Tuning a helical minibinder against a SpoIIAA-like protein

The target is a SpoIIAA-like protein from Flavobacteriaceae, and the sequence here may be just one domain of it. The site is a mostly helical surface where aromatic and aliphatic side chains lie beside a few positively charged ones.

Target sequence: MTSIQTDQNIVYTIAEGQLDDEDYNRIIPLLKEKIDNFGKVRWYFEMKDFTGWTFSAMWKDLKFDVKNRNNLERVAMVGDKTWEKQLTQLMKPFTEAEIKFYESEDREKARYWIKAITDEDQ

Starting binder, 65 residues: MTIEQLKRLKKRSSDIIIDLVYIFDELEEAGADPKYIEAVEDAGEEVFSTYVELVAELTEKEAAQ

Predicted complex (target, then binder):
């Protein structure tokens, strides 16, 4: 169950519950479209009552990240739980993107950072 | 396991996963027998499962310090 919005070179994803293959089948084409149109894509990923991925969905994510490791520019991870913060560490080896984790109370900082032209003060 | 052992195993596991993704992609592009593609994907699943557990254990030990 995923809400998706896009703006320029950014894909905003709010994941609720478990992320499965159908969710990734909706997300990945949009990420590829941004890469095609802008060269690089930025990904805002918010976890709201999030329980994780199916393995199949996580494998799709890994394949995308590795194949496009130079085309992901920024990933903002937003969540509250300890394991959600661990998720940032899980993903780092598979991409060249700058990945930052934000607590849900700091989601506006995450939204600012994902849109910023330069990495000011953050 | 020690934190240093876990860090080393985490890196080795992620490097293997990356190579398996490249092998999968190359086999798919070549139109290889589906048995080869399935075998590589199964291996990826096994290594990734181990990788996730190593990351969790490493995180737990680092938090305990």
């Amino acid at each position: 169950m995923t809400s998706i919005q896009t703006d320029q070179n950014i894909v905003y994803t709010i994941a609720e519950g478990q992320l499965d293959d159908e969710d990734y089948n909706r997300i990945i084409p949009l990420l590829k479209e941004k890469i095609d149109n802008f060269g690089k894509v930025r990904w805002y990923f918010e976890m709201k009552d999030f329980t994780g991925w199916t393995f199949s969905a996580m494998w799709k994510d890994l394949k995308f990240d590795v194949k496009n490791r130079n085309n992901l520019e920024r990933v903002a991870m937003v969540g509250d739980k300890t394991w959600e913060k661990q998720l940032t560490q899980l993903m780092k080896p598979f991409t060249e993107a700058e990945i930052k984790f934000y607590e849900s109370e700091d989601r506006e900082k995450a939204r600012y950072w994902i849109k910023a032209i330069t990495d000011e003060d953050q | 396991m020690t934190i240093e052992q876990l860090k080393r195993l985490k890196k080795r596991s992620s490097d293997i996963i990356i190579d398996l993704v490249y092998i999968f992609d190359e086999l798919e592009e070549a139109g290889a027998d589906p048995k080869y593609i399935e075998a590589v994907e199964d291996a990826g699943e096994e290594v990734f499962s181990t990788y996730v557990e190593l990351v969790a254990e490493l995180t737990e030990k680092e938090a305990a310090q």

All structures here are computed, and every change in binding is a prediction rather than a measurement.

The starting binder uses two helices. On helix 1, Ser14, Ile17 and Ile18 gather around target Phe94, while Val21, Tyr22, Phe24 and Asp25 follow the target's stretch from Trp59 to Lys67. On helix 2, Glu41 meets target Trp59 and Lys63, Glu45 and Phe48 lie against target Phe55, and Tyr51, Val52 and Val55 cover target Leu90. Each variant is made from the best design so far and compared with it.

Y22K, on helix 1, leaves predicted binding about the same. The tyrosine rests against target Val66, whereas the lysine finds no lasting partner. That contact appears to be worth little, and the starting design stays.

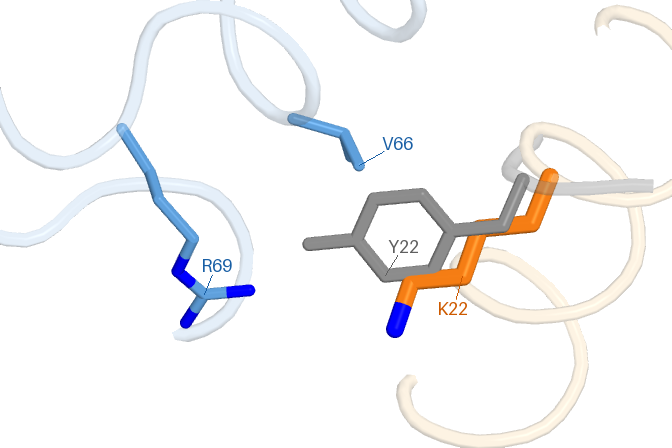
Y22K is shown with the old side chain in gray, the new one in orange, and target Val66 and Arg69 in blue. Throughout, dashed lines are the polar contacts of just the one model drawn; only those that persist from model to model count as bonds in the text.

V21W underperforms in silico and is dropped. Val21 of helix 1 fits among target Trp59, Lys63 and Val66, and with tryptophan there the model gives no reliable pose. There are no new contacts to interpret, but the indole is probably too large for the space.

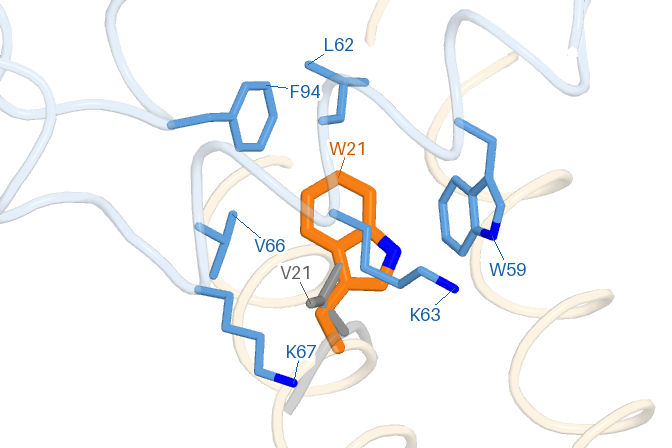
V21W is shown among target Trp59, Leu62, Lys63, Val66, Lys67 and Phe94.

Y51M, on helix 2, is level by the score. Methionine keeps the contacts with target Leu90 and Phe94 but lacks the hydroxyl that hydrogen-bonds to the Leu90 backbone. Elsewhere, binder Lys10 gains a hydrogen bond to the backbone of target Gln89, and binder Glu41 loses its salt bridge to target Lys63. Nonpolar coverage may be the main job here, although these shifts could also offset each other. Tyr51 stays.

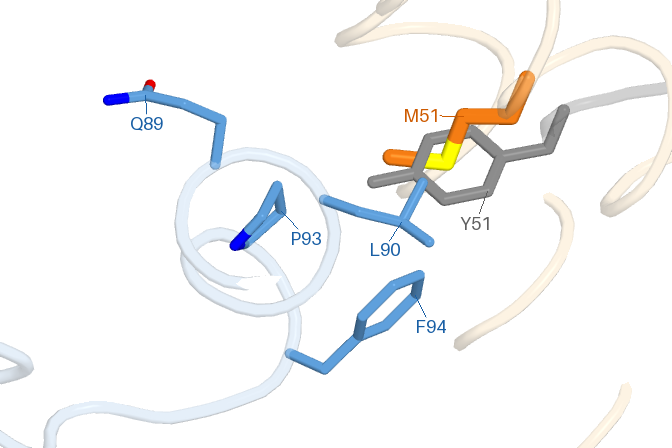
Y51M is shown with target Gln89, Leu90, Pro93 and Phe94.

With Y22F, predicted binding hardly moves. Phenylalanine leans on target Val66 as tyrosine does, which suggests the hydroxyl adds little. The edit is not kept.

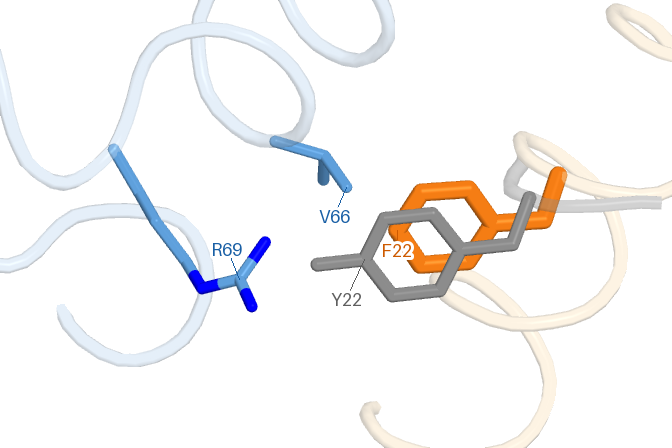
Y22F is shown beside target Val66 and Arg69.

F48L performs on a par with the starting design in silico and is set aside. Phe48 of helix 2 sits against target Phe55, Met58 and Leu62. Leucine holds these contacts and also reaches target Trp59, while binder Val52 picks up target Phe55 and Met58. A smaller hydrophobic residue seems adequate, perhaps because its neighbor helps cover the patch.

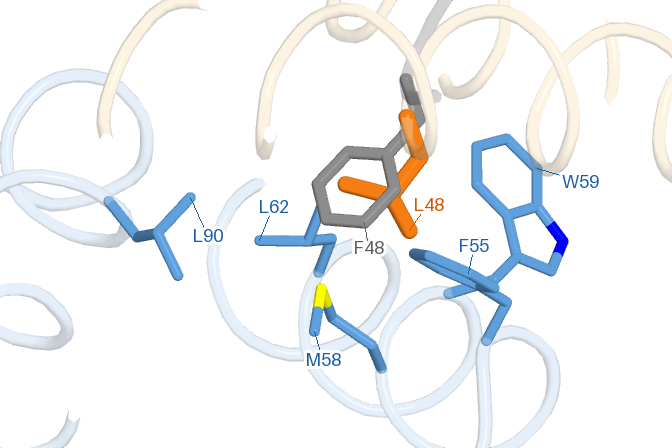
F48L is shown with target Phe55, Met58, Trp59, Leu62 and Leu90.

V55F is predicted to strengthen binding. Binder Val55, toward the end of helix 2, touches only target Leu90. The phenylalanine keeps that contact and extends to target Gln86 and Gln89, and binder Phe48 now meets Leu90 as well. The likely benefit is that a broad ring covers surface that valine cannot reach. This becomes the best design so far.

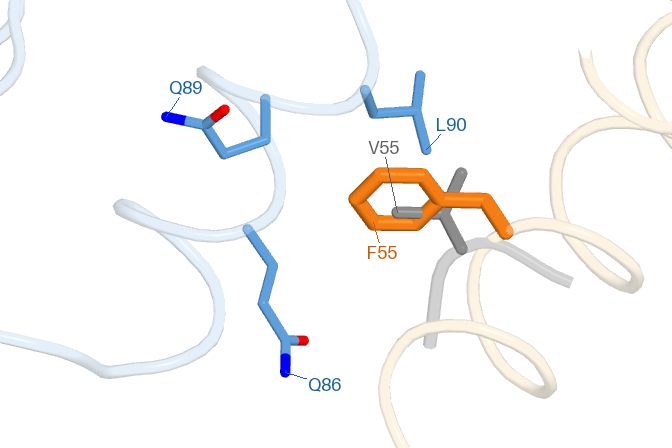
V55F is shown against target Gln86, Gln89 and Leu90.

D25E, on helix 1, makes no clear difference by the score. Asp25 both touches target Lys67 and forms a salt bridge with it, while the longer glutamate keeps only the touch. Binder Phe24 gains contact with target Trp59, and the bridge from binder Glu41 to target Lys63 disappears. Asp25 is retained.

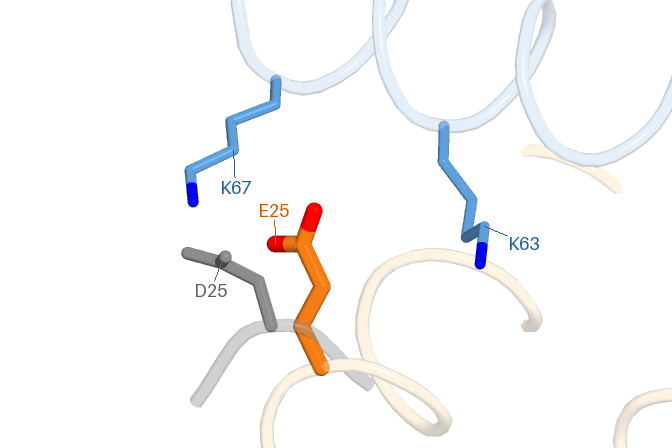
D25E is shown near target Lys63 and Lys67.

E45K outperforms the best design so far in silico and is carried forward with V55F. In the current model, Glu45 of helix 2 lies against target Trp59, and the lysine spans both Trp59 and target Phe55. Its long hydrocarbon stem and positive tip may suit aromatic rings better than a carboxylate does. It could also ease repulsion on this acidic binder helix.

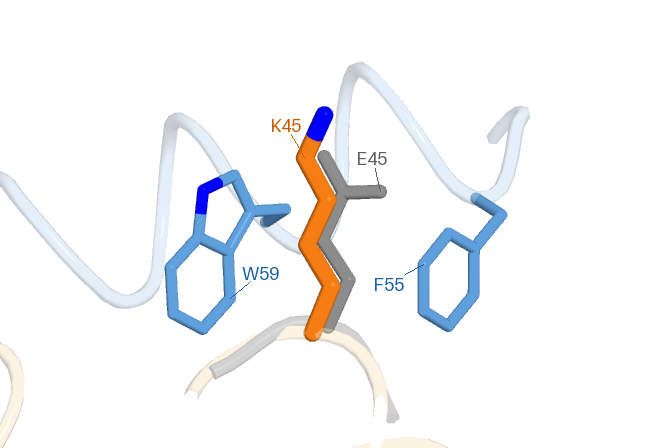
E45K is shown with target Phe55 and Trp59.

E41D is superior by the score and joins the retained edits. At this helix 2 position, both acids hydrogen-bond to target Trp59 and form a salt bridge with target Lys63. Aspartate no longer presses against the tryptophan, and binder Ile17 now does. Plausibly the shorter side chain preserves the polar links while letting helix 1 settle against the ring.

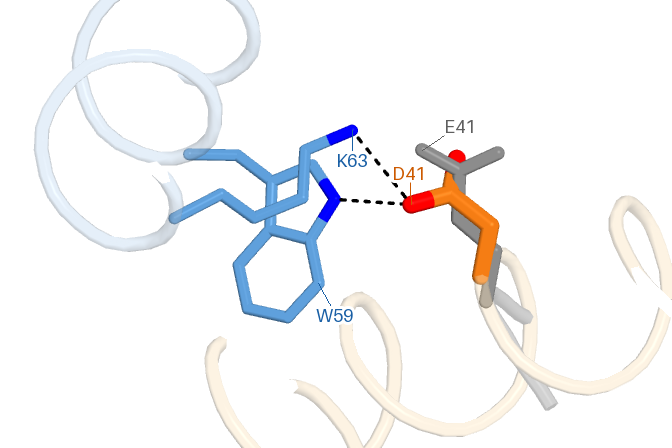
E41D is shown with target Trp59 and Lys63.

Y22D is predicted to neither boost nor diminish binding. The binder trades its contact with target Val66 for a salt bridge to Arg69, in a target loop. Exposed ion pairs often gain little over their interactions with water, which may explain the even trade. Tyr22 remains.

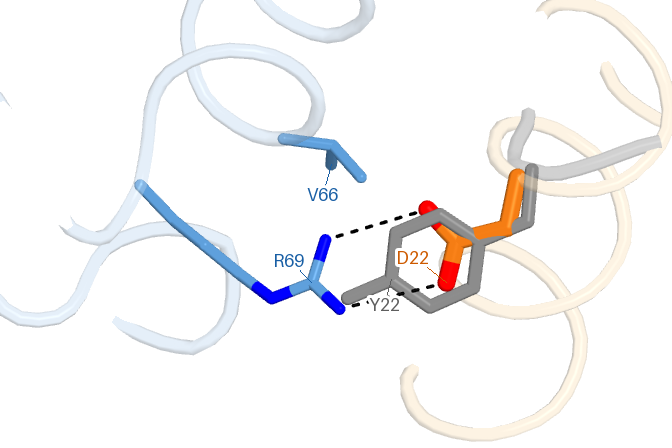
Y22D is shown near target Val66 and Arg69.

F24W ties in silico and is not adopted. Either ring on helix 1 lies along target Lys63, and the variant also shows a salt bridge from binder Asp25 to target Lys67. There seems to be room for the larger ring, but it finds no new partner.

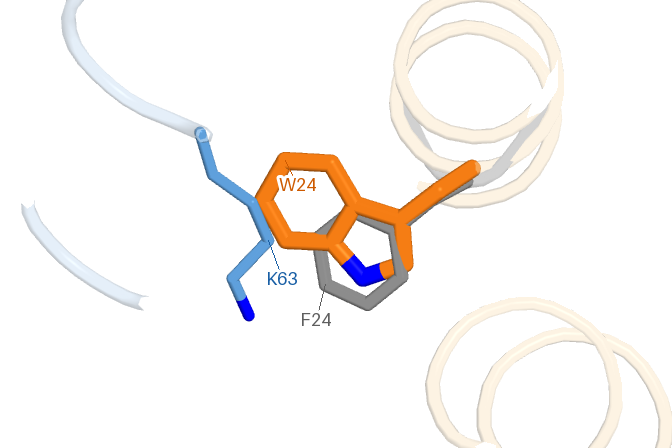
F24W is shown beside target Lys63.

G44I is predicted to weaken binding greatly. Gly44 of helix 2 only grazes target Trp59, and isoleucine makes direct contact with it. However, binder Ile17 and Val21 both lose Trp59, and binder Lys45 loses target Phe55. New contacts from binder Asp25 to target Lys67 and from binder Phe48 to target Phe94 do not make up for this. Glycine probably leaves the space that the tryptophan needs to nestle between the binder's helices, and it stays.

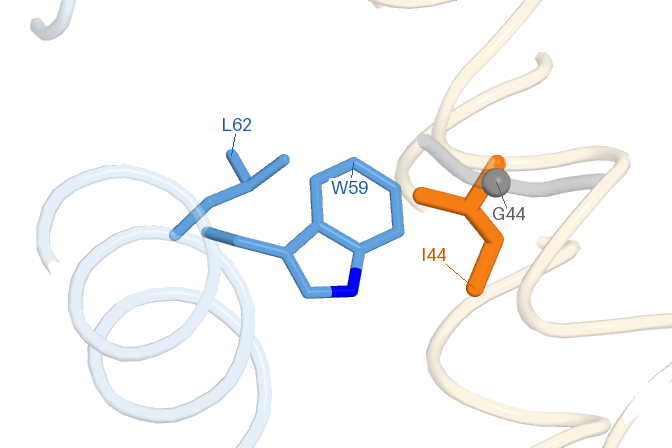
G44I is shown with target Trp59 and Leu62.

F48I is inferior by the score, so Phe48 is kept. Isoleucine still touches target Phe55, Met58, Trp59 and Leu62, but misses Leu90, which the phenylalanine now reaches. Binder Ile17 also loses target Trp59 and Leu62, and binder Lys45 loses target Phe55. Since leucine is tolerated here, branching close to the backbone may be the trouble, though leucine was tried before the retained edits and the comparison is imperfect.

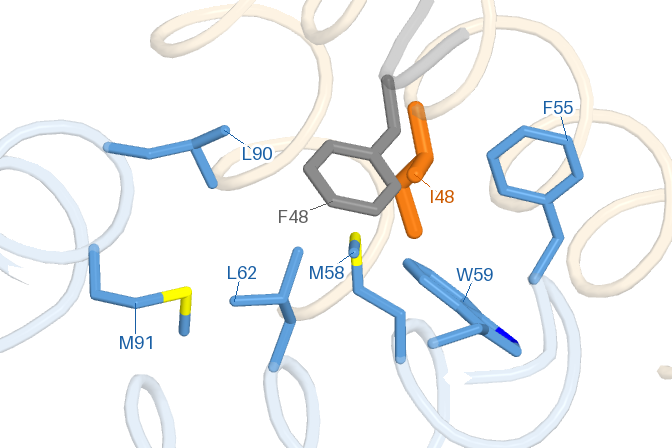
F48I is shown among target Phe55, Met58, Trp59, Leu62, Leu90 and Met91.

I16A has no appreciable effect on predicted binding and is left out. Neither side chain at this helix 1 position consistently touches the target. Binder Lys45 loses its contact with target Phe55, at no evident cost.

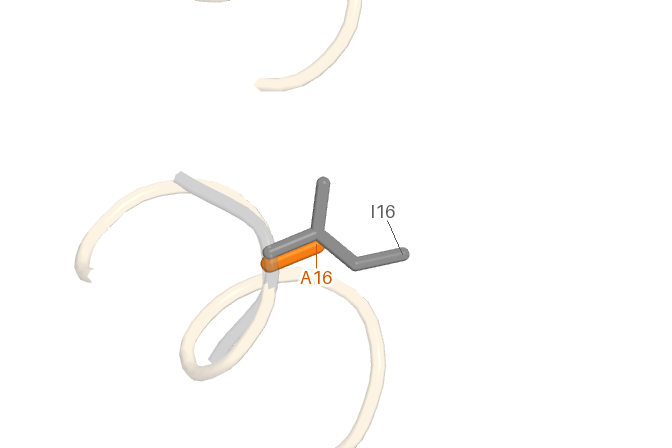
I16A is shown with no target residue close enough to draw.

S14A comes out about even by the score. Ser14 of helix 1 touches target Pro93 and Phe94, and alanine keeps only Phe94. The proline contact looks dispensable, but with nothing gained the serine stays.

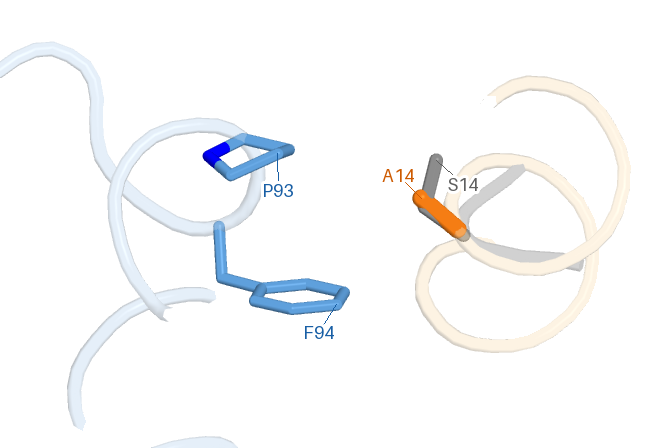
S14A is shown beside target Pro93 and Phe94.

K10T matches the best design so far in silico and is not taken up. Neither residue, early in helix 1, has a stable partner on the target. Binder Phe55 slips off target Gln86, which hints that its benefit does not depend on that contact alone.

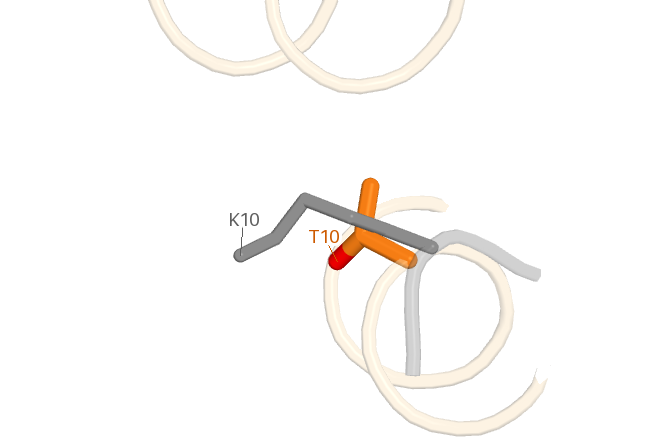
K10T is shown without target residues, as none lies near enough.

D25E, now tried with E45K and E41D in place, again leaves predicted binding essentially unchanged. This time aspartate merely touches target Lys67 and glutamate adds the salt bridge, while binder Val21 loses target Trp59. The bridge comes and goes without moving the outcome, so it is probably a minor contributor. Asp25 stays.

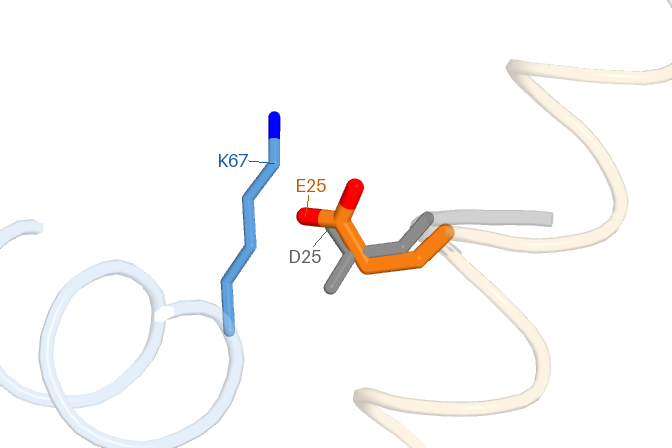
D25E is shown with target Lys67.

The best design overall carries V55F, E45K and E41D. It is far superior to the start by the score, and its interface is modelled with confidence.

Final binder: MTIEQLKRLKKRSSDIIIDLVYIFDELEEAGADPKYIEAVDDAGKEVFSTYVELFAELTEKEAAQ

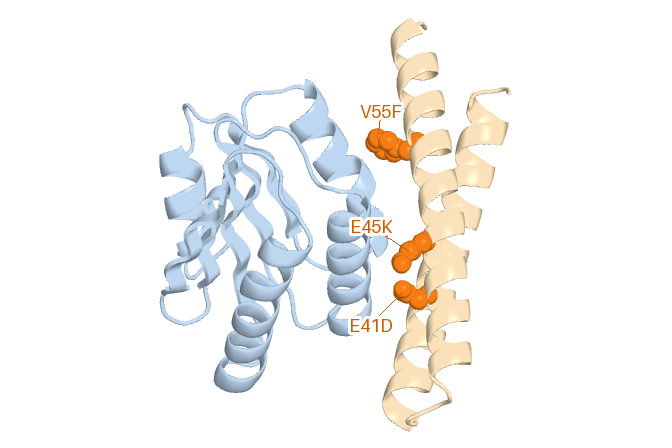
The final complex is shown with the target in pale blue, the binder in pale orange, and the side chains that differ from the start as orange spheres.

The predictions favor a binder that surrounds target Trp59 without crowding it. On the binder, that means hydrophobic Ile17, compact Val21 and glycine at 44. It also means a short acid at 41 to link target Trp59 and Lys63, and lysine rather than glutamate at 45, beside target Phe55 and Trp59.

Across the rest of the hydrophobic face, the favored binder has phenylalanine at 48, with leucine tolerated in the starting design, and tyrosine or methionine at 51 over target Leu90 and Phe94. An aromatic ring at binder position 55 extends that coverage toward target Gln86 and Gln89.

Binder positions 10, 14, 16, 22, 24 and 25 are indifferent to the edits tried, even when a salt bridge is added. What the predictions argue against is a large ring at 21, isoleucine at 48 and, most strongly, a bulky side chain in the space left by Gly44.